The starting design is an 84-residue minibinder that lays its second and third helices, and the loop that follows them, against a REP-associated tyrosine transposase from Pseudoalteromonas. The target sequence shown may be just one domain of that protein.

Target: MRYKRMLEAGACYFFTVNLEDRSQHLLVENIELLRRVYSKVAKKHPIKTIAIVIMPDHLHVIWQLPKGDNNYAMRRRLIKSGFSRELPATEFCNKSRIAKGERGIWQPVIGSIKLEMKKT

Starting design: DDDDDDDEFLEEIEEAVEKPFDASDSPDPDEIIDILEKMLLGILKVIEKTDDEKKIKRGLRLIVKMLKYIAKLSKGYTVFVLND

The predicted pose of the binder on its target:
């Protein structure tokens, strides 16, 4: 019986997230923070990480979400905001986040690609 | 959308990733990563425009292979997790 897998396995999503300032290496420099935030979000909102590559200024990820759950955008936003909120302050990063209220760390996300890996 | 052109594009990428990267002849790893990133973007455009499940699966397989190469080239800076 595959009941557990069907309830836990849904669609896959691919996306890329870029730093606003591509000359910075914040993701690698703060990898422990990123791991903590990622883990917290994944525990509260289940994510199966198929693949993730973290570059200094961007990341690529393939997620599989639970069946019937398409809310990758909320999970992505929670990770981005959690990372930004706890990032060690510099004068420029801190001012940019305060002035915008929404971001200064990340570029706007263009979207994601839903990948259906249905095997029958 | 030109499905034949997309098939040719995917075939070219598949041939490129099937050939093992030759480190003895290769340029700077960062230059190779840039090439892989451009190829990745191309595959994503193909997947985004199609409803063909076979083409989507082919694209996904290539994306996973390319992410593996990128991770191998950038071991000092990358966390890679692959689950089946």
């Amino acid at each position: 019986m595959r009941y557990k897998r069907m309830l836990e396995a849904g669609a896959c999503y691919f996306f890329t997230v870029n730093l606003e300032d591509r000359s910075q290496h914040l993701l690698v420099e703060n990898i422990e923070l990123l791991r903590r935030v990622y883990s917290k979000v994944a525990k509260k909102h289940p994510i199966k990480t198929i693949a993730i590559v973290i570059m200094p200024d961007h990341l690529h990820v393939i997620w599989q979400l639970p069946k019937g759950d398409n809310n990758y955008a909320m999970r992505r936003r929670l990770i981005k905001s959690g990372f930004s909120r706890e990032l060690p302050a510099t004068e420029f990063c801190n001012k940019s986040r305060i002035a915008k209220g929404e971001r200064g760390i990340w570029q706007p996300v263009i979207g994601s690609i839903k990948l259906e890996m249905k095997k029958t | 959308d030109d499905d034949d052109d997309d098939d040719e594009f995917l075939e070219e990428i598949e041939e490129a990733v099937e050939k093992p990267f030759d480190a003895s002849d290769s340029p700077d790893p960062d230059e190779i990563i840039d090439i892989l990133e451009k190829m990745l973007l191309g595959i994503l455009k193909v997947i985004e425009k199609t409803d063909d499940e076979k083409k989507i699966k082919r694209g996904l397989r290539l994306i996973v292979k390319m992410l593996k190469y990128i991770a191998k080239l950038s071991k000092g800076y990358t966390v890679f997790v692959l689950n089946d």

All structures and outcomes here come from computer modelling, and none has been tested in the laboratory.

The binder mostly covers the target's strands. From its second helix, Leu40, Leu44 and Ile47 rest on a greasy patch formed by target Phe14, Ile113 and Leu115, while Glu37 hydrogen-bonds to target His58 and His60. From the third helix, Leu60, Ile63 and Leu67 gather around target Ile62. In the binder's tail, Tyr77 and Val79 reach Val28 and Ile31 on a target helix, and Phe80 meets target Ile52.

## Step 1: E53N and L67F

Do E53N and L67F improve affinity for the target? Yes, predicted affinity improves.

Both sit in the binder's third helix. Glu53 has no lasting contact, whereas Asn53 lies against target Met117 and hydrogen-bonds to the backbone of Lys118. Leu67 touches target Val53, His60 and Ile62; Phe67 keeps the first two, gives up Ile62 and adds Phe14, Ala51 and Ile52. A broad aromatic ring plausibly covers this hydrophobic surface more fully.

The binder also shifts, bringing its Lys57, Ile70 and Tyr77 against target Tyr3, Val53 and Ile31, respectively. Neither mutation can be credited alone, and both are carried forward.

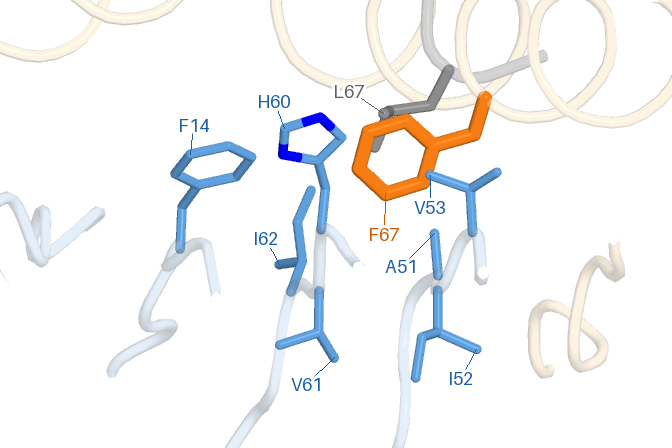
L67F among target Phe14, Ala51, Ile52, Val53, His60 and Ile62, with the old side chain gray, the new one orange and target residues blue. Only one of the repeated predictions is pictured each time, with dashes for its possible hydrogen bonds; the description keeps to bonds found in a majority of the models.

## Step 2: V81I

Is V81I harmful or helpful to the complex? Neither; it is predicted to be roughly neutral.

In the binder's tail, Val81 only grazes target Thr49 and Ile50, and Ile81 only grazes Ala51. With so little contact, an extra carbon seems to have nothing to fill. Valine stays.

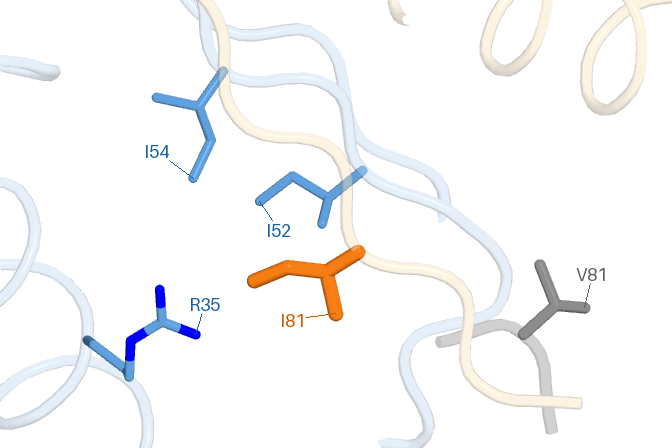
V81I near target Arg35, Ile52 and Ile54, with the old binder laid onto the new pose.

## Step 3: F80S

Is F80S something I'd regret ordering? No, the model expects it to improve binding.

In the best design so far, the tail's Phe80 merely skims target Thr49 and Ile50. The much smaller Ser80 settles against target Ala51, although binder Phe67 loses touch with target Phe14. The likely reading is that the ring contributes little here and a small side chain lets the tail approach the strand. F80S is kept.

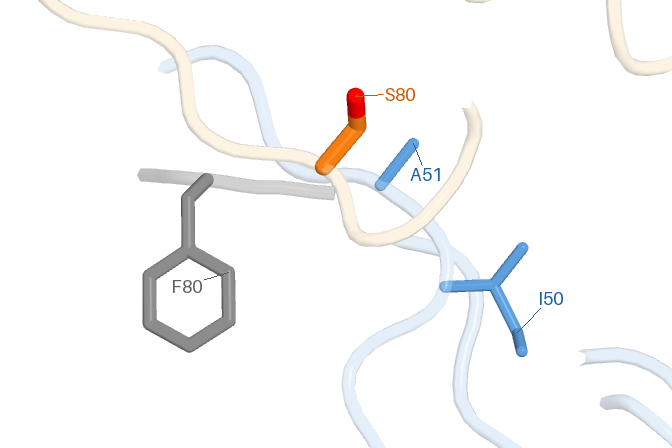
F80S beside target Ile50 and Ala51.

## Step 4: V81I alongside Ser80

Should V81I, now next to Ser80, be considered a downgrade from the best design so far? No, it is computed to be a lateral move.

Binder Val81 now rests on target Met6 and Ile50 and makes a backbone-to-backbone hydrogen bond with Ile50. Ile81 does the same, as one might expect of a similar branched side chain and a bond that uses only main-chain atoms. The mutation is not kept.

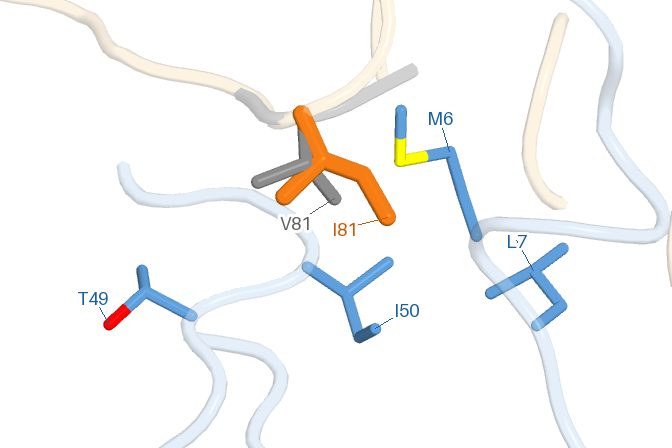
V81I with target Met6, Leu7, Thr49 and Ile50.

## Step 5: L44V and T78A

Do L44V and T78A do anything to binding at all? Not really; the prediction is neutral.

In the binder's second helix, Val44 reaches target Phe14 and Ile113 just as Leu44 does, and nearby Leu41 joins in on Phe14. In the tail, Thr78 hydrogen-bonds to the backbone of target Ile52 and leans on Val53, while Ala78, which has no hydroxyl, only brushes them. Either the threonine's contacts matter little or the changes offset each other. Both mutations are set aside.

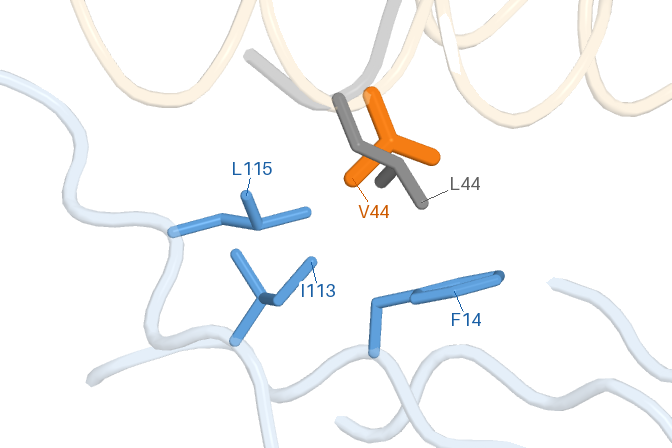
L44V facing target Phe14, Ile113 and Leu115.

## Step 6: E48G and I70L

Can E48G and I70L raise the binder's affinity? Yes, modelled affinity goes up.

Glu48, in the binder's second helix, lies against target Ile113; Gly48 comes only faintly into contact with Lys114 and Leu115. Removing a charge from beside a hydrophobic residue may help. In the third helix, Leu70 meets the same target Val53 and Met55 as Ile70, though leucine generally suits a helix better.

Elsewhere, binder Ile33 gains target Met55, Val79 gains side-chain contact with Ile52, and Val81 moves to Ile31. Binder Thr78 and Val79 lose their hydrogen bonds to the Ile52 backbone, and Thr78 leaves Val53. The contacts do not reveal which mutation matters more. Both go into the best design so far.

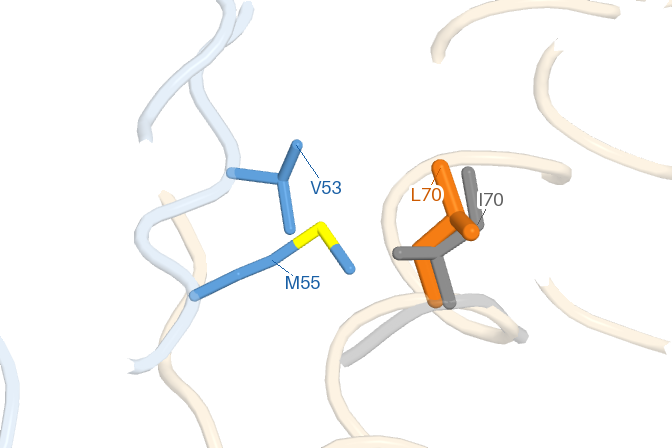
I70L against target Val53 and Met55.

## Step 7: V79Y and V81I

Do V79Y and V81I together help or harm the complex? Neither, according to the model.

The binder's tail rearranges. Val79 rests on target Ile52, whereas Tyr79 lies on Thr49 and pairs its backbone with Ile52. Position 81 leaves target Ile31 for Met6, Lys48 and Ile50, forming a backbone hydrogen bond with Ile50. Binder Thr78 regains its contacts and Asp51 forms a salt bridge with target Lys118, but Leu82 leaves target Tyr38. The tail appears to swap one arrangement for an equivalent one, and neither mutation is kept.

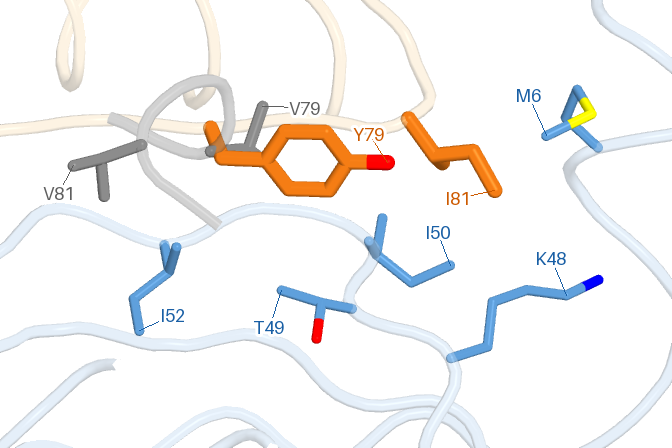
V79Y and V81I with target Met6, Lys48, Thr49, Ile50 and Ile52, the old binder laid onto the new pose.

## Step 8: I56V and K57R

Would I regret ordering I56V with K57R? Not really; predicted binding is unchanged.

These neighbours in the binder's third helix both touch target Met117, before and after. Valine remains hydrophobic, and arginine, like lysine, offers a carbon stem for methionine to lie against, which probably explains the tolerance. Ile56 and Lys57 remain.

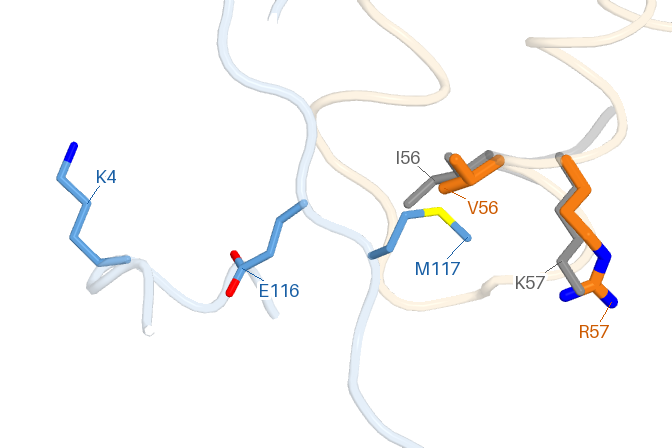
I56V and K57R near target Lys4, Glu116 and Met117.

## Step 9: V81I with Gly48 and Leu70 in place

Is V81I on its own a downgrade from the current best design? No, the computed result is essentially level.

Binder residue 81 rests on target Ile31 as either valine or isoleucine, so the added bulk finds no new partner. The salt bridge from binder Asp51 to target Lys118 appears again without evident benefit. Val81 is retained.

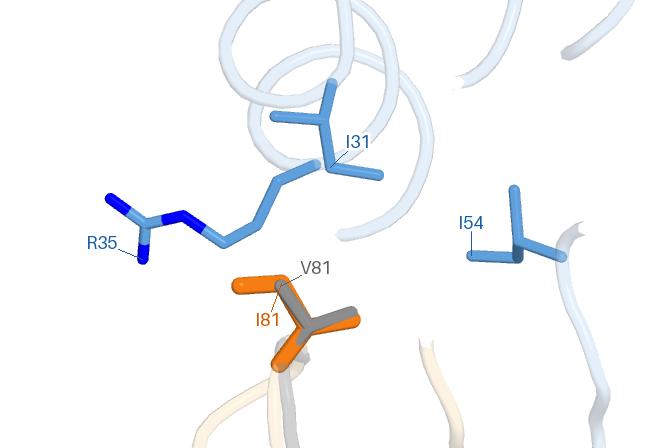
V81I beside target Ile31, Arg35 and Ile54.

## Step 10: E8K and V79Y

Does pairing E8K with V79Y affect binding at all? Not appreciably, in the prediction.

Position 8, in the binder's first helix, stays clear of the target with either charge. Tyr79 again moves to target Thr49 and bonds to the Ile52 backbone, while binder Thr78 and Ser80 hydrogen-bond to the backbone of target Ile52 and Ile50. In exchange, binder Val81 and Leu82 release target Ile31 and Tyr38. Hydrogen bonds gained seem to balance hydrophobic contacts lost, and the pair is dropped.

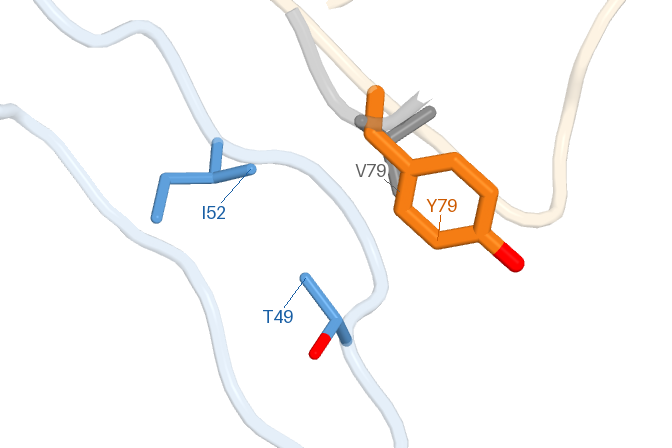
V79Y with target Thr49 and Ile52.

## Step 11: L40M

Could you tell me whether L40M improves affinity? No, predicted affinity holds steady.

In the binder's second helix, Met40 covers target Phe14 and His60 as Leu40 does, suggesting that either hydrophobic side chain serves. Binder Leu60 picks up target Leu115 and the Asp51 salt bridge returns, to no net effect. Leucine stays.

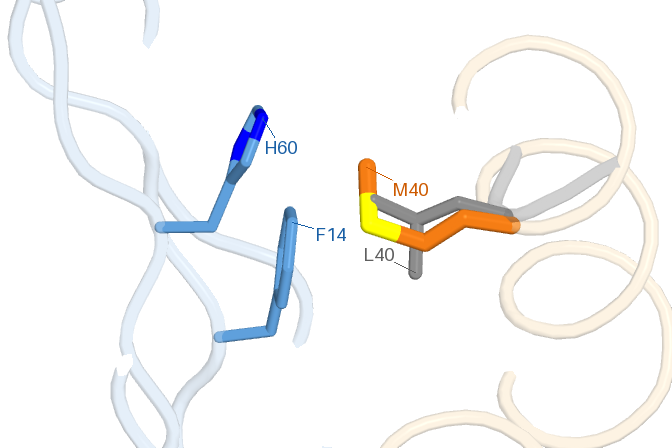
L40M against target Phe14 and His60.

## Step 12: D51K and V64I

Are D51K and V64I harmful or helpful? Neither; the modelled complex fares about the same.

Asp51, in the loop between the binder's second and third helices, touches target Lys118. Lys51 has only glancing contact with it and with Glu116. In the third helix, Val64 and Ile64 alike just skim target Ile50 and Ala51. Reversing a charge beside a lysine might be expected to hurt, so the result suggests that this pairing carries little weight. Neither mutation is adopted.

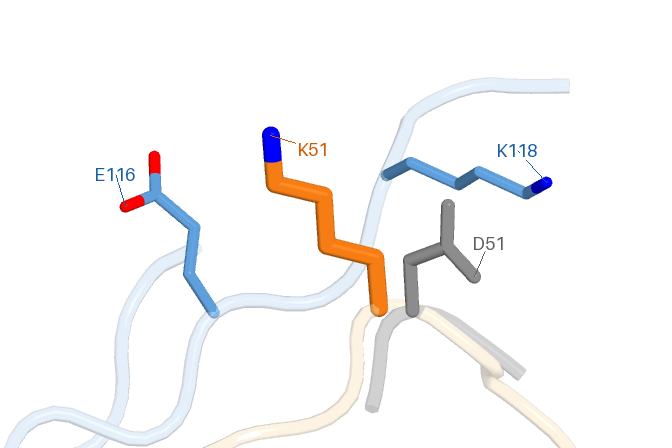
D51K near target Glu116 and Lys118.

## Step 13: V79Y

Is V79Y by itself an order I'd regret? Not really; binding is expected to stay the same.

Alone, binder Tyr79 reproduces the familiar trade. It lies on target Thr49, it and Thr78 bond to the Ile52 backbone, and the Asp51 salt bridge forms, while binder Val81 and Leu82 come away from target Ile31 and Tyr38. The tyrosine is thus enough to reposition the tail, but brings no advantage. Val79 stays.

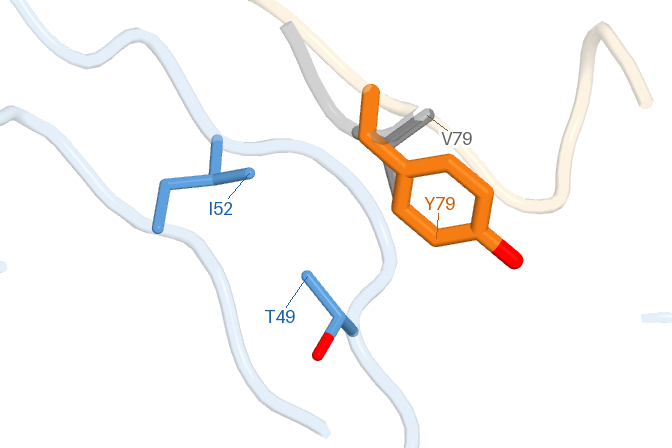
V79Y on its own, beside target Thr49 and Ile52.

## Step 14: K75R

Should K75R count as a downgrade? No, it is predicted to be a sideways move.

Position 75, just past the binder's third helix, hardly reaches target Val28 as lysine or as arginine. The swap keeps the charge and sits at the fringe of the interface, so little changes. It is not carried forward.

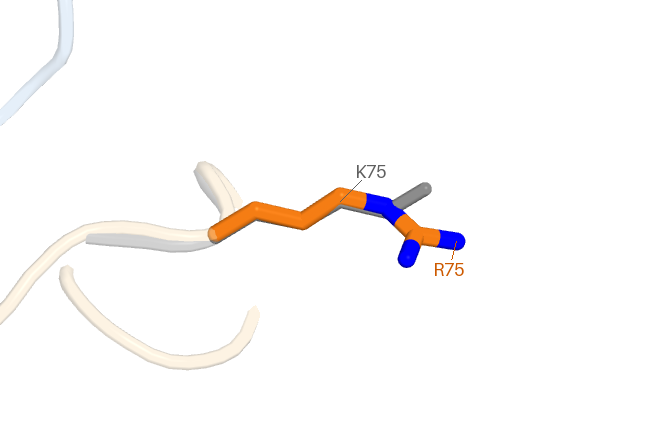
K75R, with no target residue close enough to be drawn.

## Step 15: N53Q

Does N53Q make any difference to binding? Not really, it is computed to be neutral.

Binder Asn53 touches target Met117 and Lys118 and hydrogen-bonds to the Lys118 backbone. The longer Gln53 keeps all this, adds a bond to the Glu116 backbone and reaches Thr120. Binder Asp51 turns its contact with Lys118 into a salt bridge. The extra contacts yield no gain, perhaps because they involve the target's chain end, where flexibility can make them cheap to break. Asn53 remains.

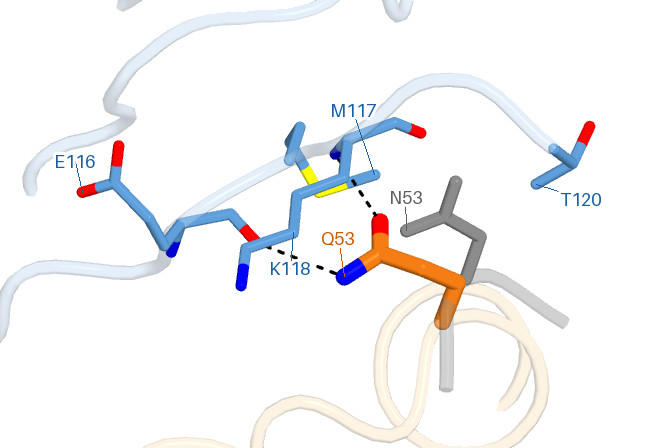
N53Q with target Glu116, Met117, Lys118 and Thr120.

## Step 16: L70A and L82I

Do L70A and L82I improve affinity for the target? No, predicted affinity drops.

In the binder's third helix, Leu70 covers target Val53 and Met55, but Ala70 scarcely reaches Met55. In the tail, Leu82 rests on target Tyr38 and Ile52, while Ile82 finds no stable partner. Binder Ile33, Lys57 and Leu60 also lose target Met55, Met117 and Leu7, respectively, and restored hydrogen bonds from Thr78 and Val79 do not compensate.

Leu82 leaves Tyr38 at no net cost in the V79Y variants, which makes the shrunken position 70 the likelier cause, though the two mutations are not tested separately. Both are discarded.

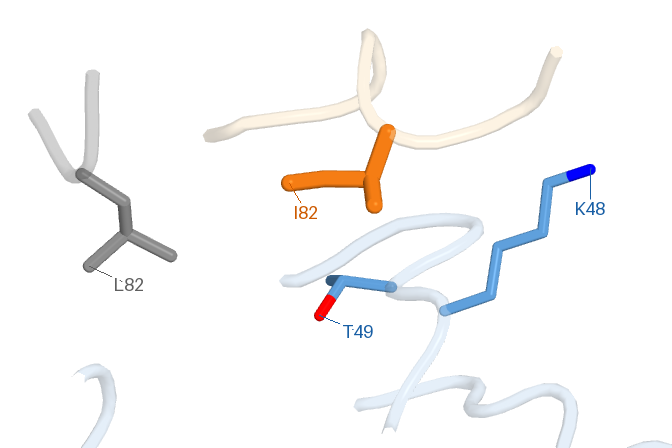
L82I near target Lys48 and Thr49, with the old binder laid onto the new pose.

## What this target wants

The best design overall comes from step 6 and carries E48G, E53N, L67F, I70L and F80S. It is predicted to bind far better than the starting design, and its interface is modelled with confidence.

Final design: DDDDDDDEFLEEIEEAVEKPFDASDSPDPDEIIDILEKMLLGILKVIGKTDDNKKIKRGLRLIVKMFKYLAKLSKGYTVSVLND

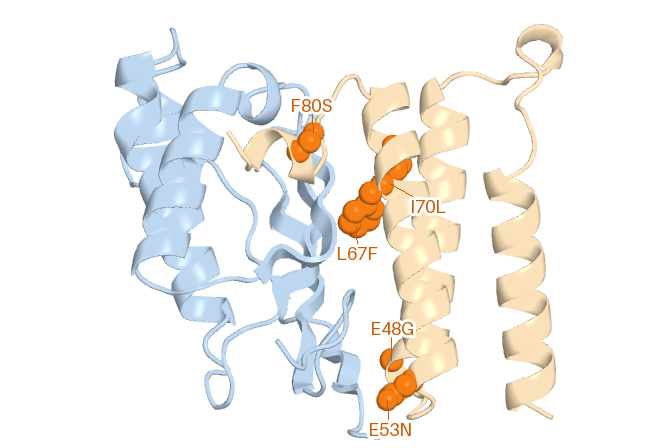
The final complex, with the target pale blue, the binder pale orange and the side chains that differ from the start shown as orange spheres.

The predictions favor broad hydrophobic cover of the target's strands. That means an aromatic ring at binder position 67 over target Ala51, Ile52, Val53 and His60, and a leucine-sized side chain at 70 over Val53 and Met55, though each arrives with a partner mutation. Binder positions 40 and 44 take aliphatic side chains against target Phe14, with some latitude in shape. Binder Ile33, Ile47, Leu60 and Ile63, along with Glu37 and its bonds to target His58 and His60, also support the interface but are never varied.

At the edges, the predictions favor an amide at binder position 53 that can reach the backbone of target Lys118, and glycine at 48, both again from paired mutations. Serine in place of phenylalanine at 80 is the only gain traced to a single change. In the tail, binder Tyr77, Val79, Val81 and Leu82 cover target Val28, Ile31, Tyr38 and Ile52, although another arrangement does equally well.

The predictions argue against a bulky ring at 80 and against combining alanine at 70 with isoleucine at 82. They offer no reward for larger side chains at 79 or 81, or for extra peripheral hydrogen bonds and salt bridges.